The starting design is a 122-residue nanobody modelled against acylphosphatase. Its CDR3 runs along an exposed strand of the target, while its framework rests against a neighbouring helix.

Target sequence: MSKLRAHMIVSGVVQGVGFRYTTQVKAKELGITGWVKNLPDGTVEIEAEAETIKLYRFIDLIKAGPRKFIQVDHVDLKTFEDLKGYDSFEIIH

Starting nanobody sequence: QVQLQESGGGLVQAGGSLRLSCAASGNISSFVEVGWYRQAPGKEREFVASISRSGKIYYADSVKGRFTISRDNAKNTVYLQMNSLKPEDTAVYYCAVFGPRLTISRGSNPYWGQGTQVTVSS

Structure prediction before any mutation:
Amino acid sequence: MSKLRAHMIVSGVVQGVGFRYTTQVKAKELGITGWVKNLPDGTVEIEAEAETIKLYRFIDLIKAGPRKFIQVDHVDLKTFEDLKGYDSFEIIH
Amino acid sequence: QVQLQESGGGLVQAGGSLRLSCAASGNISSFVEVGWYRQAPGKEREFVASISRSGKIYYADSVKGRFTISRDNAKNTVYLQMNSLKPEDTAVYYCAVFGPRLTISRGSNPYWGQGTQVTVSS
């Protein structure tokens, strides 16, 4: 099973609503490694690495808005075969 | 931005064969990975087979030796030849493309096809 790396810019009501914490919890539950970060323009940036199916389960969770009051309007997704080799999933600043 | 349409599903007896096709509206050779996934009732969607952009082929252990994935880049079509079918292969089969770039809007599912039902009777 191949692993992929995803880079996402997430738009919507996604800052100040627990999105980064919820994302980290869900990522760890699914075995996703990478990071999540707020951007100054109000969007959230995510990098994620996993087996393809687990990665896309994670993307679907992000797209759906993983918790009450989190509203995801769209996700700009880039996918890569080259891995950076993350070993945990962290909130970064 | 790519549309995917699966076909070739149906009802077949155990031991039989089916050939699935996935027609894409775009240049399938540009995606990082294209492949087949399946979902049985009450189960999570699972990997079946894929071809990477570089041409490397992967199979789930449960289908190795029985299923063959191939693609025809000129026709923008991916195939899954399924032989020696078992009742446990019963599922909706989805064609999928991954990368390199995609904008996913609320309510959209642009990287999966609509699915084709495969039912294997004992």

Every structure and outcome described here is computed, not measured. Numbering is sequential along each chain and follows no antibody scheme.

CDR3 residues P100, L102, I104 and R106 form backbone hydrogen bonds with target T79, L77, V75 and D73, respectively. On the helix, binder F98 lies against target T52 and Y56, and framework Y37 and W112 cover target I53. Binder F47 and Y58 meet the target's N-terminus. Each variant is built on the best design so far, called the template, and its swaps always refer to binder residues.

The first variant, E33R with S108Q, scores far below the template and cannot be placed reliably on the target. In the template, E33 of CDR1 hydrogen-bonds to target S2 and T52, and the backbone of CDR3 residue 108 bonds to target K63. Arginine is longer than glutamate and donates hydrogen bonds instead of accepting them, which may be the main problem.

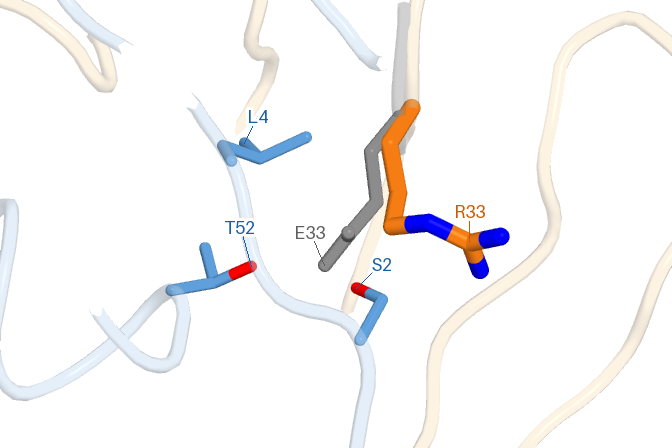
E33R laid onto the template's pose near target S2, L4 and T52, with the old side chain gray, the new one orange and target residues blue. Each close-up shows one of several predicted models, with close polar atoms joined by dashes; the text goes by what most predictions agree on, which may be fewer bonds.

Pairing E33H with L102W is predicted to impair binding severely, again leaving the pose uncertain. Histidine may not reproduce the carboxylate's bonds to target S2 and T52, while tryptophan adds bulk where CDR3 pairs with target L77. Either swap could be responsible.

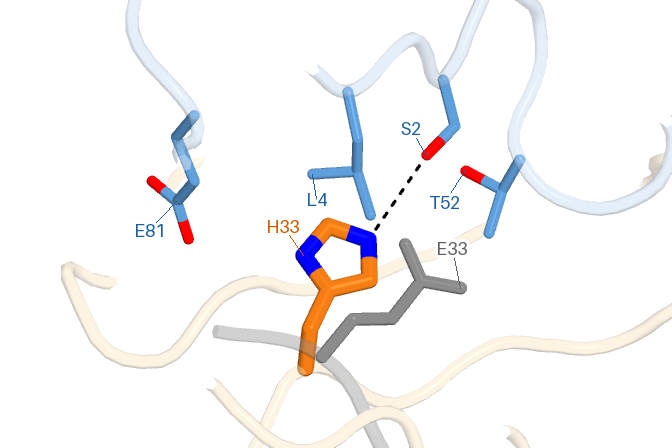
E33H beside target S2, L4, T52 and E81.

S108R with N109W, both in CDR3, is predicted to improve binding and becomes the template. N109 only grazed target K63, whereas W109 lies against target Y56, a plausible gain in aromatic packing. R108 gives up the backbone bond to target K63 and brushes target D60. The pose also shifts: binder R101 replaces P100 as the backbone partner of target T79 and no longer sits close to the like charge of target K78. Binder F98 gains contact with target I53, and the salt bridge from framework E44 to target R57 is lost.

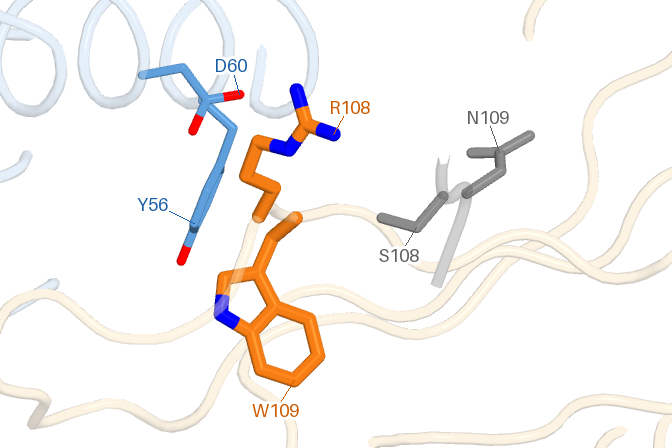
N109W and S108R near target Y56 and D60, with the old binder laid onto the new pose.

The CDR3 swaps R101K and R106M together score above the template and are carried forward. Their own contacts do not explain this, since K101 loses arginine's bonds to target T79 and only skims target L77, while M106 trades a faint touch on target K63 for no stable contact. The benefit may come from rearrangement of the loop. Binder G99 gains a backbone bond to target Y56, and L102 moves from target K78 to I59 and K63, although binder T103 lets go of target L77.

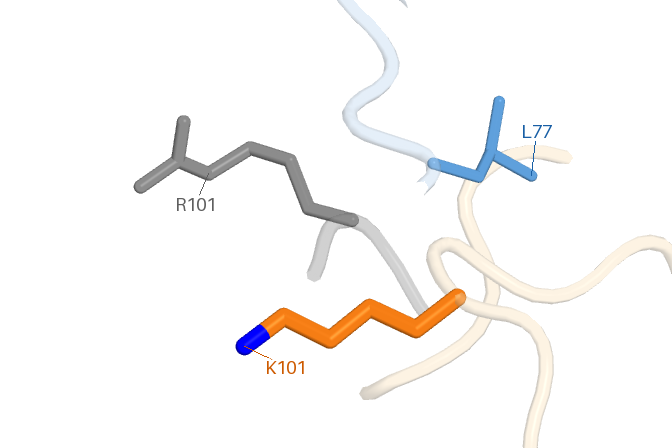
R101K near target L77, with the old binder laid onto the new pose.

Combining R53Y in CDR2 with F98Y in CDR3 is predicted to impair binding sharply, and no dependable pose emerges. The backbone of binder R53 bonded to target E81, and F98 sat against target T52, I53 and Y56. An added hydroxyl may be hard to accommodate in that largely nonpolar patch, though the loss of a positive charge near target E81 could also matter.

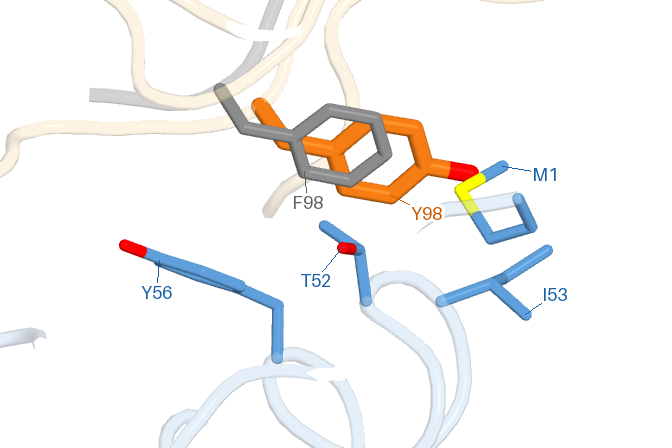
F98Y among target M1, T52, I53 and Y56.

Y58L with W109Y scores well below the template. Both new side chains keep the old partners, with L58 of CDR2 on target M1 and S2 and Y109 on target Y56, but binder R53 loses its bond to target E81. The smaller side chains may cover the same surfaces less completely.

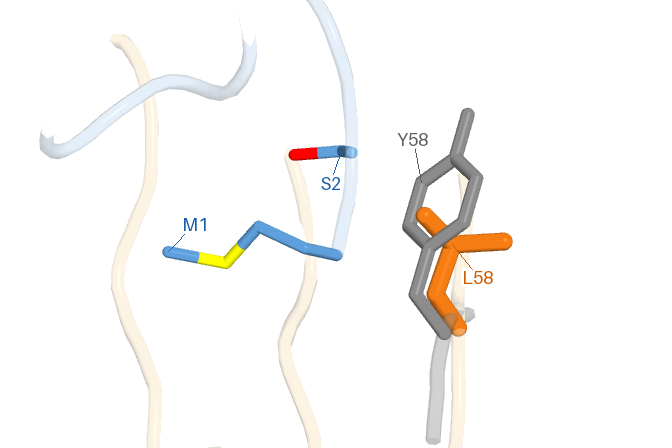
Y58L beside target M1 and S2.

For S52P with G99K, the prediction is a large impairment of binding, with no settled placement. Binder S52 in CDR2 hydrogen-bonded to target E81, and proline has no donor to do so. Lysine introduces a long side chain where the backbone of G99 approached target Y56, so it may also crowd the helix.

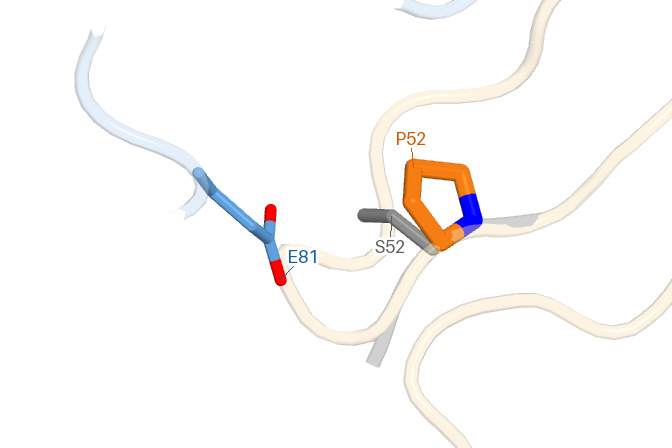
S52P near target E81, with the variant laid onto the template's pose.

F98Q with R108Y falls far below the template and yields no reliable complex. Glutamine puts a polar amide where the ring covered target T52, I53 and Y56. Tyrosine removes a positive side chain that by now rests against target D60. Loss of the nonpolar packing is a likely cause, but the swaps are not tested separately.

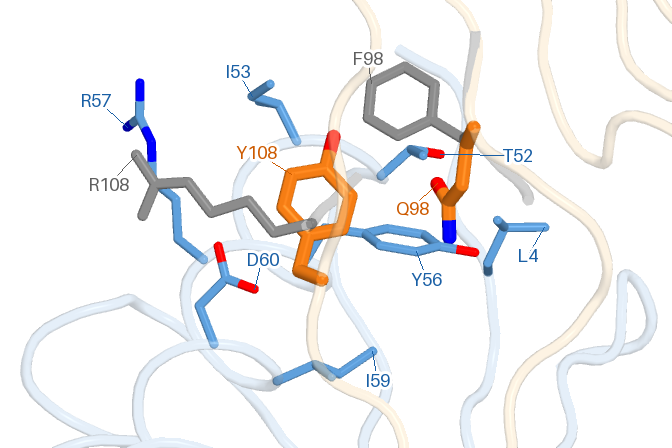
F98Q and R108Y laid onto the template's pose, with target residues including T52, I53, Y56 and D60.

In CDR2, S54K with Y58G is predicted to impair binding greatly. K54 keeps the backbone bond to target E81 and lies against it, but loses serine's side-chain hydrogen bond, and no salt bridge appears despite the opposite charges. G58 leaves target M1 and S2 without its former cover. CDR3 also rearranges, regaining target T79 and K78 while losing the G99 bond to target Y56 and the L102 contacts with target I59 and K63.

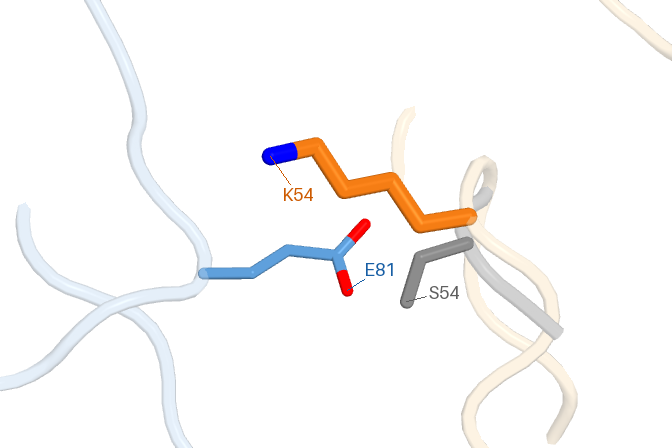
S54K beside target E81.

The pair S50Y and R108L scores far below the template, and its position on the target is unresolved. Binder S50 in CDR2 made only glancing contact with target S2, so a tyrosine may be too large for the space. Leucine replaces the arginine against target D60, and its share of the outcome cannot be read from this variant.

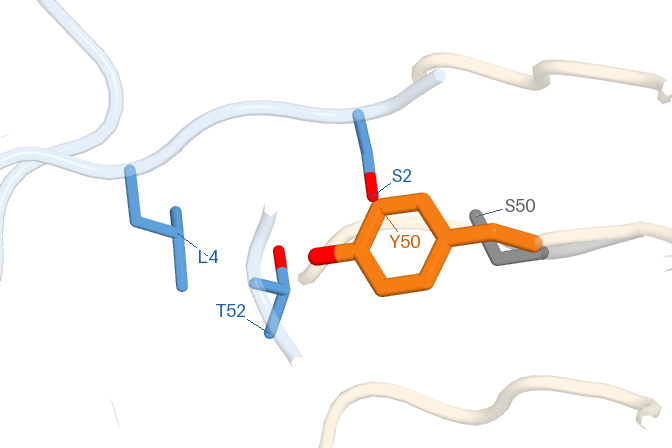
S50Y near target S2, L4 and T52, with the variant laid onto the template's pose.

Y58H with P100I is predicted to impair binding, though less drastically. H58 still contacts target M1 and S2. In CDR3, proline lightly touched target Y56, L77 and T79, whereas isoleucine grazes only L77. Binder L102 loses target K63, and binder R53 loses its bond to target E81, as it did in the Y58L variant. That recurrence suggests Y58 helps to position CDR2.

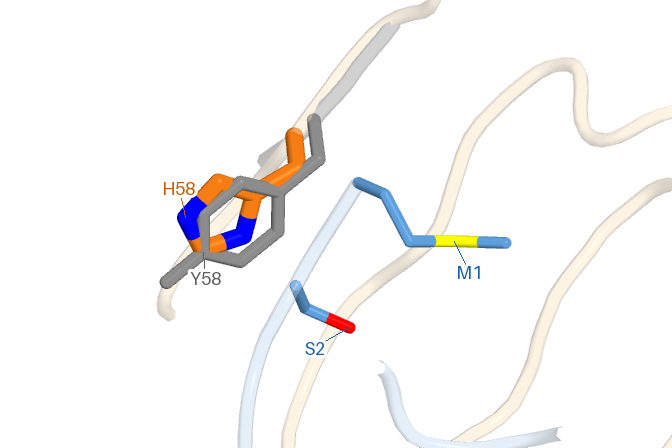
Y58H beside target M1 and S2.

A variant carrying S52D and F98N scores far below the template, without a trustworthy pose. Aspartate places a negative charge where serine bonded to the acidic target E81, which probably causes repulsion. Asparagine is both smaller and more polar than the ring it replaces on the target helix.

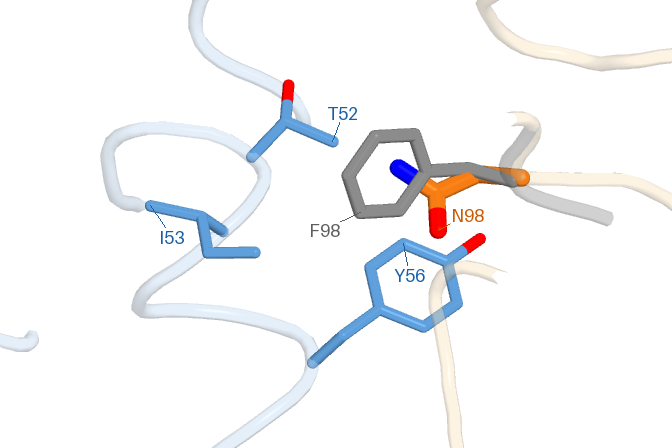
F98N near target T52, I53 and Y56, with the variant laid onto the template's pose.

R53D with Y58F is also predicted to impair binding heavily, and the binder's placement is uncertain. Phenylalanine keeps the ring that met target M1 and S2, dropping only the hydroxyl. Aspartate reverses the charge of a residue whose backbone bonded to target E81. This reversal seems the harsher change, although a role for the hydroxyl is not excluded.

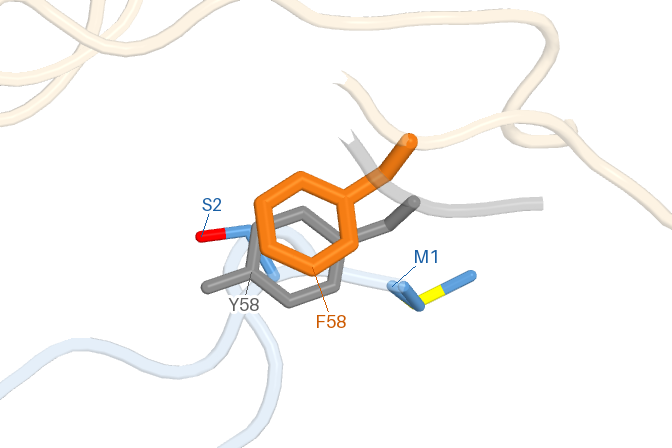
Y58F beside target M1 and S2.

With V32L and S54K, the design scores far below the template and has no well-defined pose. V32 in CDR1 sat against target L4, where leucine's longer, differently branched side chain may fit poorly. Lysine again removes the serine hydroxyl that bonded to target E81.

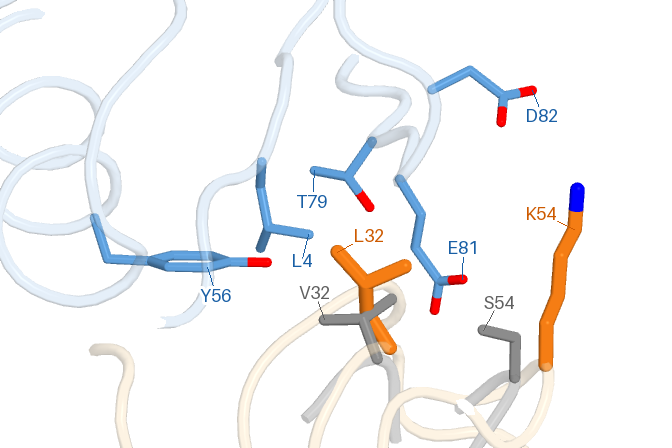
V32L and S54K with target L4, Y56, T79, E81 and D82.

V32I with the CDR2 swap K56Y is predicted to cause a large impairment of binding. I32 keeps target L4 and also reaches target E81, while binder residue 56 only brushes E81 as either lysine or tyrosine. Further away, binder L102 loses target I59 and V75. The local contacts do not account for so large a drop.

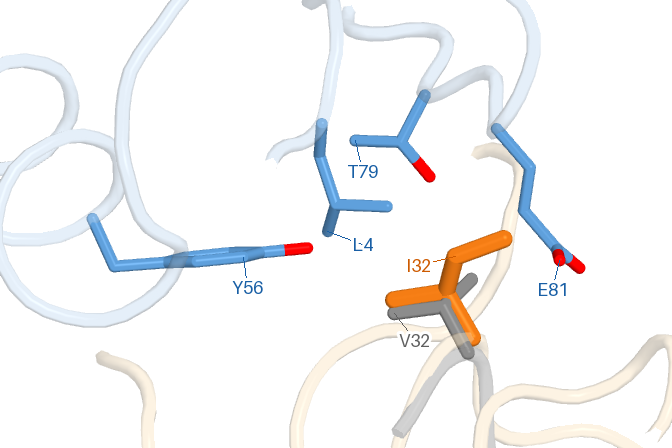
V32I among target L4, Y56, T79 and E81.

L102K with R108L scores above the template and replaces it. L102 lay among target I59, K63, V75 and L77, whereas K102 lies along target K78, presumably through the hydrocarbon parts of the two lysines. L108 contacts both target D60 and K63, so a positive charge is not required here. Binder K101 recovers the backbone pairing with target T79 and V32 gains target Y56, at the cost of the G99 bond to that tyrosine. Restored strand pairing may contribute, but it cannot suffice, since the T79 bond also returned with S54K and Y58G. The result also points to S50Y as the likelier liability in the earlier R108L variant.

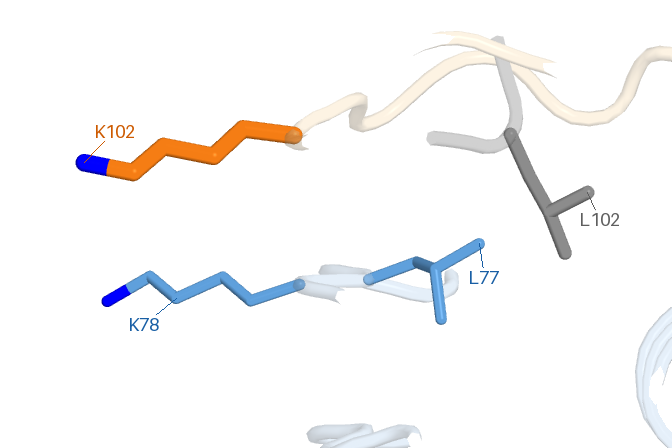
L102K near target L77 and K78, with the old binder laid onto the new pose.

F98A with L108K is predicted to impair binding severely, leaving no credible pose. Alanine removes the ring from target T52, I53 and Y56. Lysine could pair with target D60, but it also brings a positive charge near target K63. Because arginine was tolerated at 108 in earlier templates, the missing ring is the more probable cause.

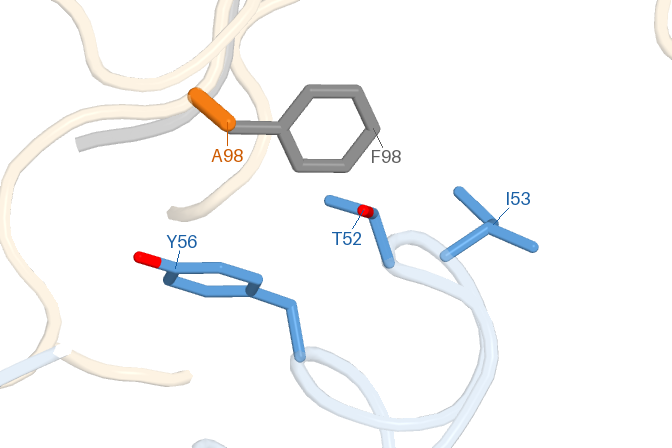
F98A near target T52, I53 and Y56, with the variant laid onto the template's pose.

The best design is therefore the one reached with L102K and R108L. It scores far above the start, has a confidently predicted interface, and differs from the start by R101K, L102K, R106M, S108L and N109W, all in CDR3.

Final nanobody sequence: QVQLQESGGGLVQAGGSLRLSCAASGNISSFVEVGWYRQAPGKEREFVASISRSGKIYYADSVKGRFTISRDNAKNTVYLQMNSLKPEDTAVYYCAVFGPKKTISMGLWPYWGQGTQVTVSS

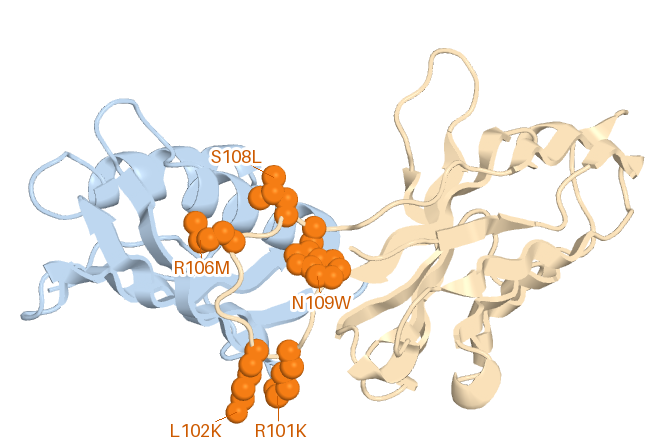
The final complex, with the target pale blue, the binder pale orange and the side chains that differ from the start as orange spheres.

On the target helix, the predictions favor aromatic and nonpolar cover. Binder F98 spans target T52, I53 and Y56, W109 adds to Y56, and Y37, P110 and W112 surround I53. Binder L108 lies against target D60 and K63, and nearby CDR3 backbone groups hydrogen-bond to both. Along the strand, the favored arrangement pairs the backbones of binder K101 and T103 with target T79 and L77, with K102 against target K78. Binder M106, which had no stable contact when introduced, now supplies a flexible nonpolar side chain against target K63 and V72 to V75.

Elsewhere, the predictions favor keeping the original residues: E33 as a hydrogen-bond acceptor for target S2 and T52, the compact V32 on target L4 and Y56, and the rings of F47 and Y58 at the target's N-terminus. Target E81 is best served by the small hydroxyl side chains of binder S52 and S54 and the backbone of R53. The changes to avoid appear to be replacing binder F98, Y58 or E33, adding bulk at 32, 50 or 54, and placing acidic side chains near target E81. Because every swap was tested with a partner, these preferences remain inferences, best supported at 98 and 58, where several different replacements all accompany poorer predicted binding.